Q: The target is the UPF0438 protein YifE from Gallaecimonas: MNSFMSGKKFFDDLNYPRGFQRSGDFTITEANVLTDKGMGMHLLASGQREPMTSDEQRFVSVCRGEVPASSVEEKVWMKYLNRITQRRHIYTICDAPARNGTPDFDTSDSSDE

The starting antibody Fv, numbered sequentially along each chain, is: VH: QVQLQESGPGLVKPSETLSLTCTVSGFSVSDGYWHWVRQAPGKGLEWLGVILDEENTYYNTPFTSRLTISVDTSKNQFSLKLSSVTAADTAVYYCAREGKEGIDHWGQGTLVTVSS VL: EIVLTQSPDFQSVTPKEKVTITCRASQSVADGLHWYQQKPDQSPKLLIKHAGTLHSGIPSRFSGSGSGTDFTLTINSLEAEDAATYYCQQAPGDQFTFGQGTKLEIK

A model of the two together, with the target as the first chain:
Amino acid sequence: MNSFMSGKKFFDDLNYPRGFQRSGDFTITEANVLTDKGMGMHLLASGQREPMTSDEQRFVSVCRGEVPASSVEEKVWMKYLNRITQRRHIYTICDAPARNGTPDFDTSDSSDE
Amino acid sequence: QVQLQESGPGLVKPSETLSLTCTVSGFSVSDGYWHWVRQAPGKGLEWLGVILDEENTYYNTPFTSRLTISVDTSKNQFSLKLSSVTAADTAVYYCAREGKEGIDHWGQGTLVTVSS
Amino acid sequence: EIVLTQSPDFQSVTPKEKVTITCRASQSVADGLHWYQQKPDQSPKLLIKHAGTLHSGIPSRFSGSGSGTDFTLTINSLEAEDAATYYCQQAPGDQFTFGQGTKLEIK
């Protein structure tokens, strides 16, 4: 049984435009788990795919915060989510309409009188 | 600096278990992922497996029934056991570290001969 | 499941010439292909990562290119110390695979 496979490679061009392996965030193994299994993990985490194996069922429980991460897929996916949350805070990633926001709201320009 | 050193018996009898240990210095064995790679005389490199932590190990598919890789954090070591060996398992065995820069730290290798 | 096939298996080369070694993957590996050099009686040494990025300390006469299924290692102006066996390697998912190797000898 090939848990987490989807037939598609997983990429995140928004947060990792040079790919996972070149980011400095992941080892070869971690980056390859994301690339090869990340689409399946994404679909399972979002509820778009029903878990079919015990490994997938446990993964979903980890995504819901019901049990701590233990498997490689669980640890790597949680690491990925943690990194993109931190990158969003730094990079001002916009889910919101087209506002050119920055995280730095008060640098201020109080200087003009 | 990271150094890896393989150790274990150089001669193993057919049908017995080959057992090797890699002693790690310069890094904690908890910091990185640890590989075994072998090379039969005159042949190419063959990946055997990687251990990520005490609970997570990947094996090369043909070896899943015979191969166990384990880690001992108290001794800063990781180990290989290959059961039911034959002459085809005669090789130089390398341990190696995978970090964020790639697999760039290798042991010097140890020859294990399987012979009666 | 992915097979890496290198060409040639063996090549006798002349110093200062340009040498090209190829690696073909049976399925696409994007740029997740890496190259290793193994000199006689030595351990493998990481040479090129991610198809084209030189590892720290590797001379600039080495270069790599390719993506998908076809990859090339190039040595521009071969030196005698480059006599070695070269392996490509990829790691889809939880499996690492090496090519069969290309041995370079100096004429």
């Amino acid at each position: 049984m090939n848990s987490f496979m989807s037939g598609k490679k997983f990429f995140d061009d928004l947060n990792y435009p040079r790919g996972f392996q070149r980011s400095g965030d992941f080892t070869i193994t971690e980056a390859n788990v994301l690339t090869d299994k990340g689409m399946g993990m994404h679909l399972l985490a979002s509820g778009q795919r029903e878990p079919m194996t015990s490994d997938e069922q446990r993964f979903v429980s980890v995504c819901r915060g019901e049990v701590p991460a233990s498997s490689v897929e669980e640890k790597v996916w949680m690491k990925y989510l943690n990194r993109i949350t931190q990158r969003r805070h730094i990079y001002t990633i916009c889910d919101a309409p087209a506002r050119n926001g920055t995280p730095d709201f008060d640098t201020s320009d109080s200087s003009d009188e | 600096q990271v150094q890896l050193q393989e150790s274990g018996p150089g001669l193993v009898k057919p049908s017995e278990t080959l057992s090797l240990t890699c002693t790690v210095s310069g890094f904690s064995v908890s910091d990185g992922y640890w590989h075994w790679v072998r090379q039969a005389p005159g042949k190419g490199l063959e990946w055997l497996g990687v251990i990520l932590d005490e609970e997570n190990t990947y094996y090369n598919t043909p070896f899943t029934s015979r191969l166990t890789i384990s880690v001992d954090t108290s001794k800063n070591q990781f180990s290989l056991k290959l059961s039911s060996v034959t002459a085809a398992d005669t090789a130089v065995y390398y341990c190696a570290r995978e970090g964020k820069e790639g697999i760039d730290h290798w042991g010097q290798g140890t020859l294990v001969t399987v012979s009666s | 499941e992915i097979v890496l096939t290198q060409s040639p298996d063996f090549q006798s080369v002349t110093p200062k010439e340009k040498v090209t070694i190829t690696c073909r993957a049976s399925q696409s590996v994007a740029d997740g292909l890496h190259w290793y050099q193994q000199k006689p009686d030595q351990s493998p040494k990481l040479l090129i990562k991610h198809a084209g990025t030189l590892h720290s300390g590797i001379p600039s006469r080495f270069s790599g290119s390719g993506s998908g299924t076809d990859f090339t290692l190039t040595i521009n102006s071969l030196e005698a110390e480059d006599a070695a066996t070269y392996y490509c390697q990829q790691a889809p998912g939880d499996q690492f695979t090496f090519g069969q190797g290309t041995k370079l000898e100096i004429k």

A: All structures and binding effects discussed here are predicted by computation, and none is measured in a laboratory.

Q: Light-chain Thr53, in CDR-L2, has no consistent contact with the target. What does p.Thr53Glu do?

A: It is expected to enhance affinity. The glutamate forms a salt bridge with target Arg22, so the gain probably comes from giving an idle position a charge that complements the arginine. This variant becomes the incumbent, the design on which further mutations are made and against which they are judged.

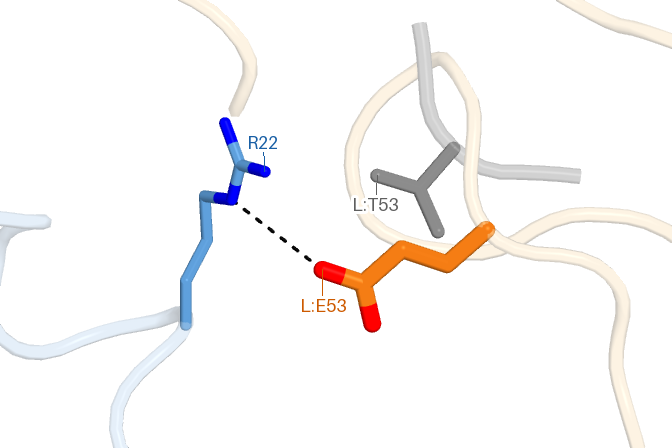
Light-chain p.Thr53Glu beside target Arg22, with the old side chain in gray, the new one in orange and the target in blue. These views use one predicted model apiece and draw its polar contacts as dashes; the text follows the consensus of the predictions, so the two can differ.

Q: Heavy-chain Glu98 hydrogen-bonds to target Thr27 and Thr29 and to the backbone of Ile28 and Thr29, while the backbone of light-chain Ala91 bonds to target Asn32. What about heavy-chain p.Glu98Thr with light-chain p.Ala91Tyr?

A: The pair scores far below the incumbent, and the antibody cannot be placed reliably on the target. Threonine may be too short to keep those hydrogen bonds, or tyrosine too bulky, but the effects cannot be separated here.

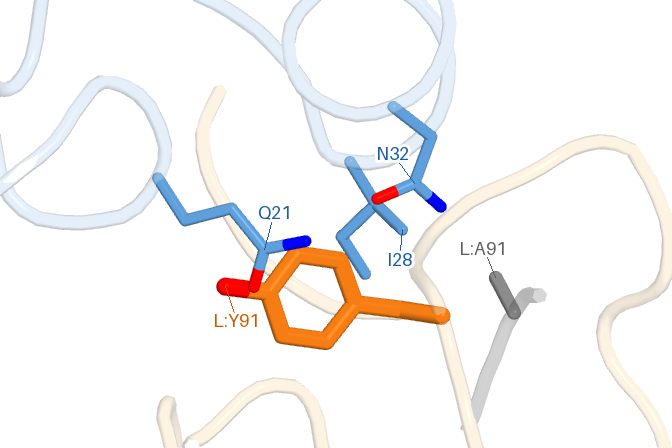
Light-chain p.Ala91Tyr overlaid on the earlier design's pose, with target Gln21, Ile28 and Asn32.

Q: Heavy-chain Gly102, in CDR-H3, only grazes target Ile28. How does p.Gly102Leu fare?

A: Predicted affinity is much lower. Leucine does rest against Ile28, and light-chain Gly93 gains a backbone hydrogen bond to target Asn32, but heavy-chain Lys100 leaves the vicinity of target Asp25, Lys79 and Arg83. The loop may need glycine's small size or flexibility to hold its shape.

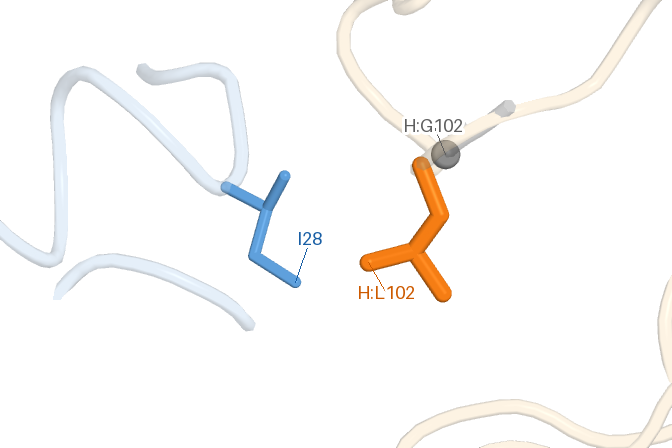
Heavy-chain p.Gly102Leu next to target Ile28.

Q: And light-chain p.Gly32Asn, in CDR-L1, where the glycine brushes target Gln21?

A: The modelled interaction gets weaker, although the new side chain hydrogen-bonds to the target's own Asn32. The contacts do not explain the loss. Possibly the bond fails to repay the cost of stripping water from a polar group.

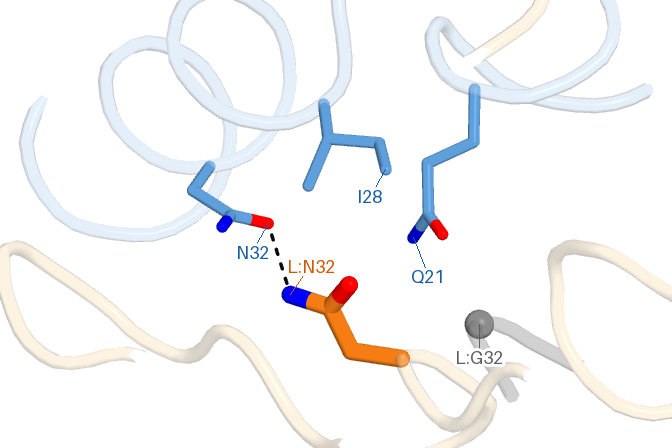
Light-chain p.Gly32Asn with target Gln21, Ile28 and Asn32.

Q: What happens with heavy-chain p.Glu98Ala alone, at the CDR-H3 glutamate that bonds to the target from Thr27 to Thr29?

A: It is predicted to be strongly deleterious, and no dependable binding arrangement emerges. Alanine's side chain cannot accept hydrogen bonds. Since nothing else is mutated, this suggests that the glutamate anchors the interface.

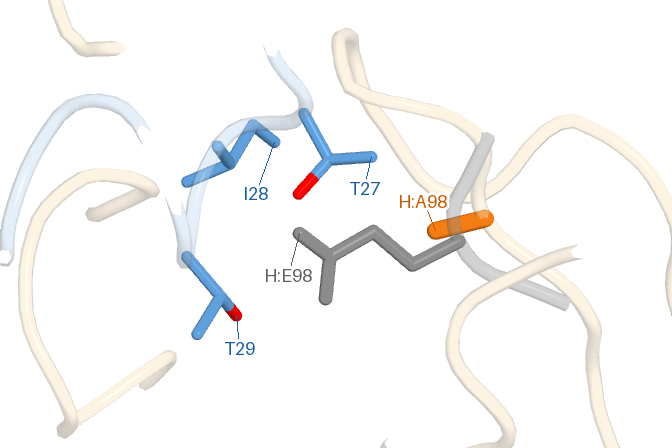
Heavy-chain p.Glu98Ala superimposed on the earlier design's pose, with target Thr27, Ile28 and Thr29.

Q: Heavy-chain Tyr33, in CDR-H1, lies against target Thr27, Thr29 and Glu30 and hydrogen-bonds to Glu30. Suppose heavy-chain p.Tyr33Ala accompanies light-chain p.Gly32Lys, at the glycine near target Gln21?

A: That is expected to reduce affinity greatly. Alanine keeps no stable contact, while lysine hydrogen-bonds to target Asn32. Heavy-chain Glu55 gains contact with target Ser70 and a salt bridge to Lys75, and target Ile28 trades light-chain His34 for heavy-chain Glu98. Losing the aromatic ring is a plausible cause, though replacing the glycine may also contribute.

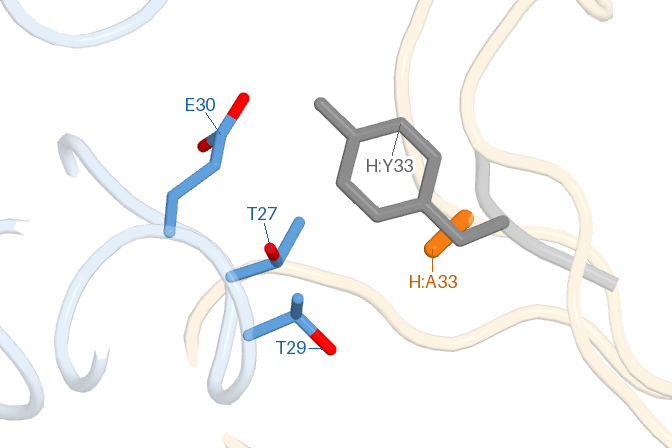
Heavy-chain p.Tyr33Ala facing target Thr27, Thr29 and Glu30.

Q: Heavy-chain Asn56, in CDR-H2, touches target Ser71 and Val72 and bonds to the backbone of Ser70 and Val72. What comes of heavy-chain p.Asn56Trp plus p.Gly102Met, at the glycine beside target Ile28?

A: The variant scores far below the incumbent. Its position on the target is uncertain, so new contacts cannot be assigned. Tryptophan lacks the amide suited to those backbone bonds, and methionine may disturb CDR-H3 as leucine seems to.

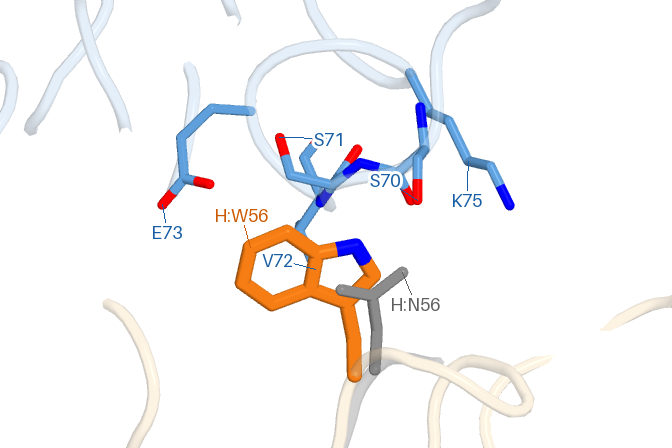
Heavy-chain p.Asn56Trp overlaid on the earlier design's pose, with target Ser70, Ser71, Val72, Glu73 and Lys75.

Q: How about heavy-chain p.Glu98Arg, replacing the partner of target Thr27, Ile28 and Thr29 with another long, charged residue?

A: Predicted affinity is far lower, and the complex has no trustworthy geometry. Arginine donates hydrogen bonds where glutamate accepts them. Together with the alanine and threonine variants, this suggests that the site needs an acceptor with sufficient reach.

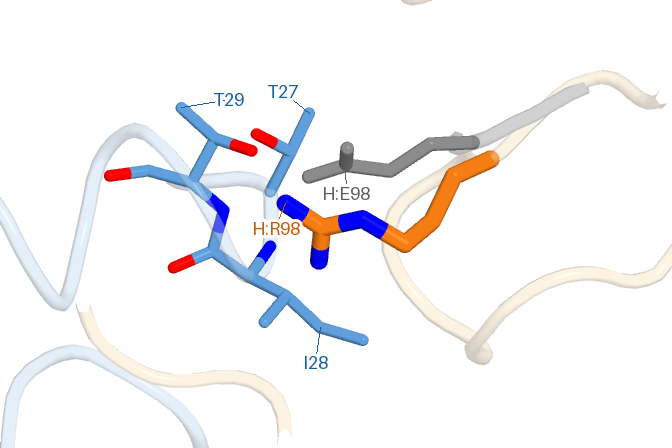
Heavy-chain p.Glu98Arg placed on the earlier design's pose, with target Thr27, Ile28 and Thr29.

Q: Light-chain Gly52, in CDR-L2, makes no lasting target contact. What is the effect of p.Gly52Asp?

A: The modelled interaction gets stronger. Aspartate forms a salt bridge with target Arg22, whose broad, positive guanidinium group can probably accommodate several acidic partners. The new incumbent carries light-chain p.Gly52Asp along with p.Thr53Glu.

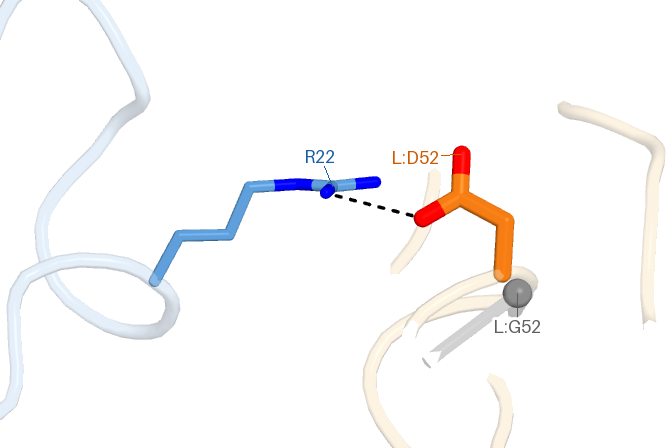
Light-chain p.Gly52Asp beside target Arg22.

Q: Light-chain His50 contacts target Gln21 and Arg22 and hydrogen-bonds to both, and light-chain Phe96 leans on target Ile28. What if p.His50Thr and p.Phe96Tyr come together?

A: The combination is predicted to be highly deleterious. Threonine still touches both residues and keeps its backbone bond to Arg22, but the hydrogen bonds to Gln21 disappear. Tyrosine retains Ile28 and bonds to target Thr29, while heavy-chain Tyr58 gains contact with target Val72. The missing Gln21 bonds may outweigh these additions, although neither mutation is tested alone.

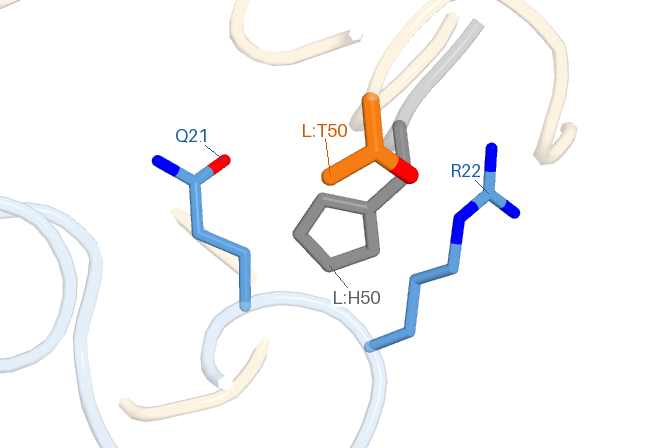
Light-chain p.His50Thr with target Gln21 and Arg22.

Q: Heavy-chain Glu55, in CDR-H2, hydrogen-bonds to target Ser70. Where does p.Glu55His rank?

A: It scores below the incumbent. Histidine finds no steady partner on the target, so the lost serine bond is the likely cost.

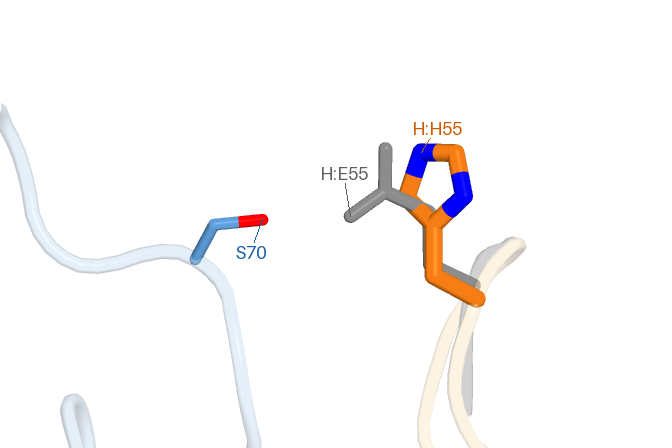
Heavy-chain p.Glu55His near target Ser70.

Q: Consider heavy-chain p.Tyr33Asn with light-chain p.Ala91Ser. The tyrosine covers target Thr27, Thr29 and Glu30, and the alanine's backbone bonds to target Asn32. What follows?

A: The modelled interaction gets much weaker, and the antibody's placement becomes unreliable. Asparagine probably cannot replace the ring's broad surface. However, heavy-chain Tyr33 and light-chain Ala91 have each changed only alongside another mutation, so their individual roles remain uncertain.

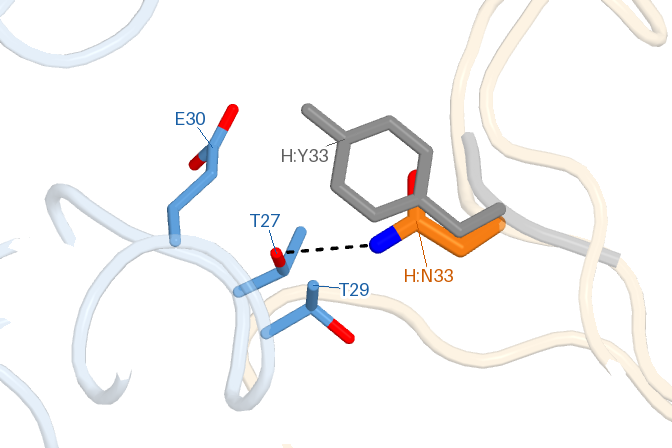
Heavy-chain p.Tyr33Asn with target Thr27, Thr29 and Glu30.

Q: Light-chain Asp31, in CDR-L1, has a salt bridge with target Arg22. What does p.Asp31Lys do?

A: It is expected to reduce affinity sharply. Lysine puts a positive charge near the arginine, and light-chain His50 loses its backbone hydrogen bond to that same residue. Turning attraction into repulsion appears to unsettle the neighbouring contact too.

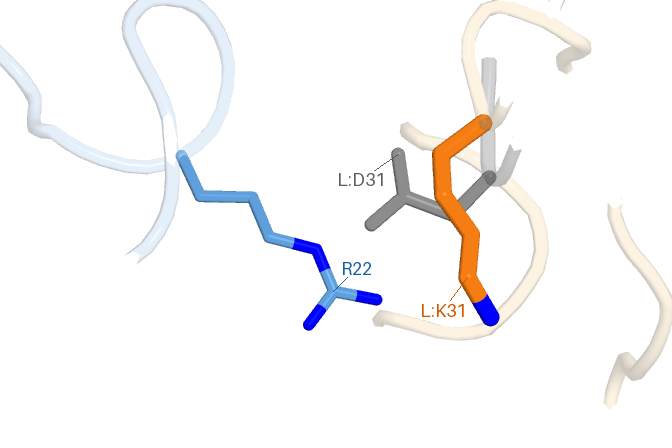
Light-chain p.Asp31Lys beside target Arg22.

Q: And light-chain p.Phe96Trp, at the CDR-L3 ring that sits against target Ile28?

A: Predicted affinity is lower. Tryptophan keeps the Ile28 contact, so the contacts alone offer no explanation. The larger ring may simply fit less comfortably.

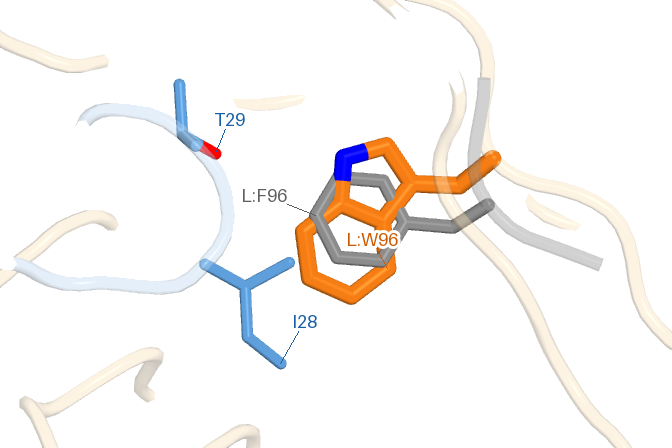
Light-chain p.Phe96Trp with target Ile28 and Thr29.

Q: Heavy-chain Lys100, in CDR-H3, touches target Gly24 and Asp25 and lies near the similarly charged Lys79 and Arg83. What about heavy-chain p.Lys100Trp with light-chain p.His50Glu, at the histidine holding target Gln21 and Arg22?

A: This variant scores far below the incumbent, with no well-defined bound arrangement. Any relief from charge repulsion may be overwhelmed by tryptophan's bulk or by the loss of the histidine, which is also absent from the poorly ranked p.His50Thr variant.

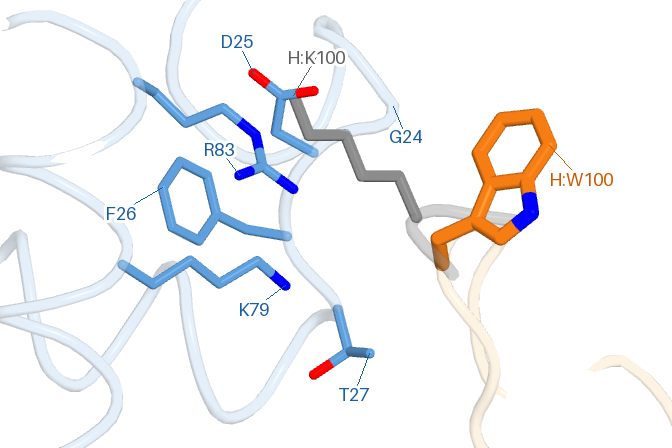
Heavy-chain p.Lys100Trp among target Gly24, Asp25, Phe26, Thr27, Lys79 and Arg83.

Q: Heavy-chain Gly99 makes only glancing contact with target Thr27. How does heavy-chain p.Gly99Ser fare with p.Lys100Glu, at that same lysine near target Lys79 and Arg83?

A: The pair is predicted to be beneficial, and both mutations join the incumbent. Serine still only skims Thr27. Glutamate lies along the target loop from Gly24 to Thr27 and forms a salt bridge with Lys79, although it also approaches the negative Glu30. Meanwhile, light-chain Glu53 loses salt bridges to target Arg18 and Arg22. The charge reversal is a plausible source of the gain, but a contribution from serine cannot be excluded.

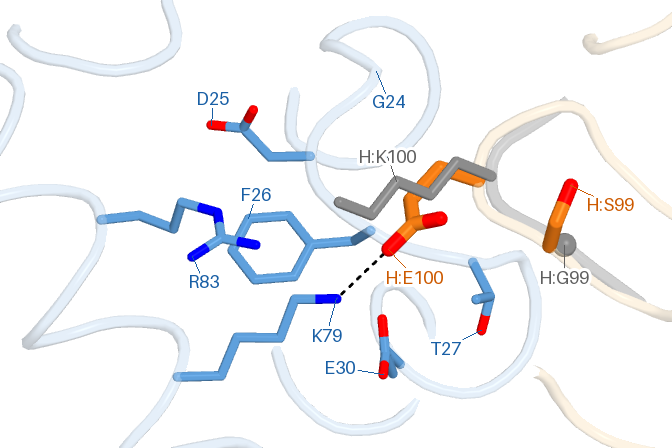
Heavy-chain p.Gly99Ser and p.Lys100Glu with target Gly24 to Thr27, Glu30, Lys79 and Arg83.

Q: Light-chain His34 contacts target Ile28, and light-chain Gly93 lightly touches target Asn32 and Asp36. What do p.His34Trp and p.Gly93Pro do together?

A: They are predicted to be about neutral, so the incumbent stays. Tryptophan reaches target Gln21 as well as Ile28, and proline settles against target Asn32, Val33 and Asp36. Heavy-chain Glu98 gains contact with target Ile28, and light-chain His50 trades its bond to the backbone of target Gln21 for another to Arg22. Heavy-chain Glu100 loses both its salt bridge to target Lys79 and its proximity to Glu30. The gains and losses may cancel.

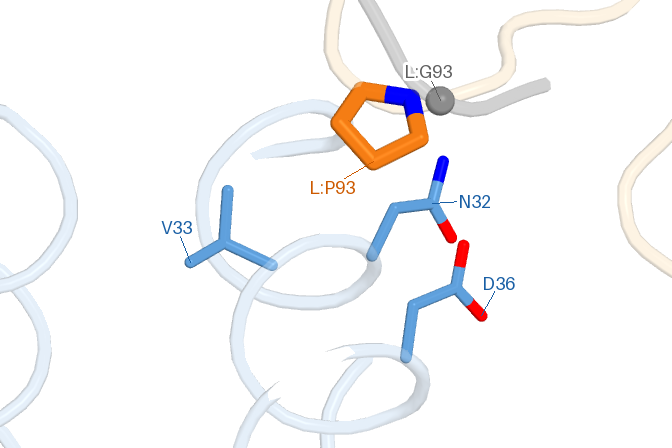
Light-chain p.Gly93Pro with target Asn32, Val33 and Asp36.

Q: Which design ranks highest overall?

A: It is the one carrying light-chain p.Gly52Asp and p.Thr53Glu and heavy-chain p.Gly99Ser and p.Lys100Glu. Its predicted affinity is far higher than that of the starting design, and its interface is modelled with confidence.

Its sequence is: VH: QVQLQESGPGLVKPSETLSLTCTVSGFSVSDGYWHWVRQAPGKGLEWLGVILDEENTYYNTPFTSRLTISVDTSKNQFSLKLSSVTAADTAVYYCARESEEGIDHWGQGTLVTVSS VL: EIVLTQSPDFQSVTPKEKVTITCRASQSVADGLHWYQQKPDQSPKLLIKHADELHSGIPSRFSGSGSGTDFTLTINSLEAEDAATYYCQQAPGDQFTFGQGTKLEIK

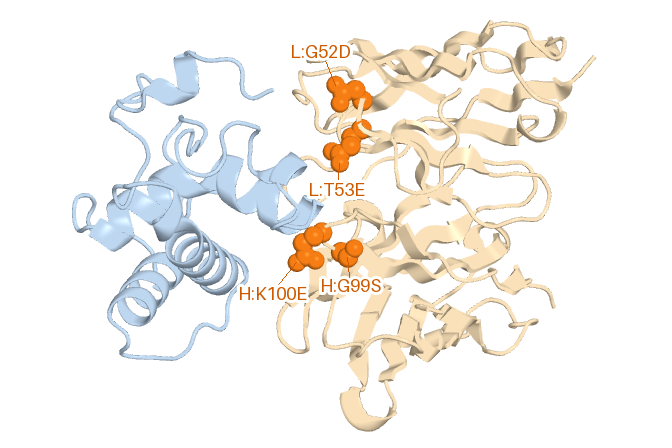
The whole final complex, with the target in pale blue, the antibody in pale orange and side chains that differ from the start as orange spheres.

Q: What does this target want from a binder?

A: Around target Thr27 to Glu30, the predictions favor heavy-chain Glu98 as a hydrogen-bond acceptor and, less certainly, heavy-chain Tyr33 as an aromatic cover. Light-chain His34 and Phe96 meet target Ile28, with phenylalanine preferred over tryptophan at position 96.

They also favor acids facing the target's positive residues. Light-chain Asp31 and Asp52 pair with target Arg22, and heavy-chain Asp53 and Glu100 pair with target Lys75 and Lys79, respectively. Light-chain Glu53 is favored when introduced, though its salt bridge does not persist in the final model. Polar contacts appear worth keeping too: light-chain His50 with target Gln21, and heavy-chain Glu55 and Asn56 with target Ser70.

The predictions argue against replacing heavy-chain Glu98, putting a positive charge beside target Arg22, or enlarging heavy-chain Gly102 or light-chain Gly32. At both glycines, a larger residue adds a contact yet lowers predicted affinity, so matching charge and preserving fit look more useful than simply touching more of the target.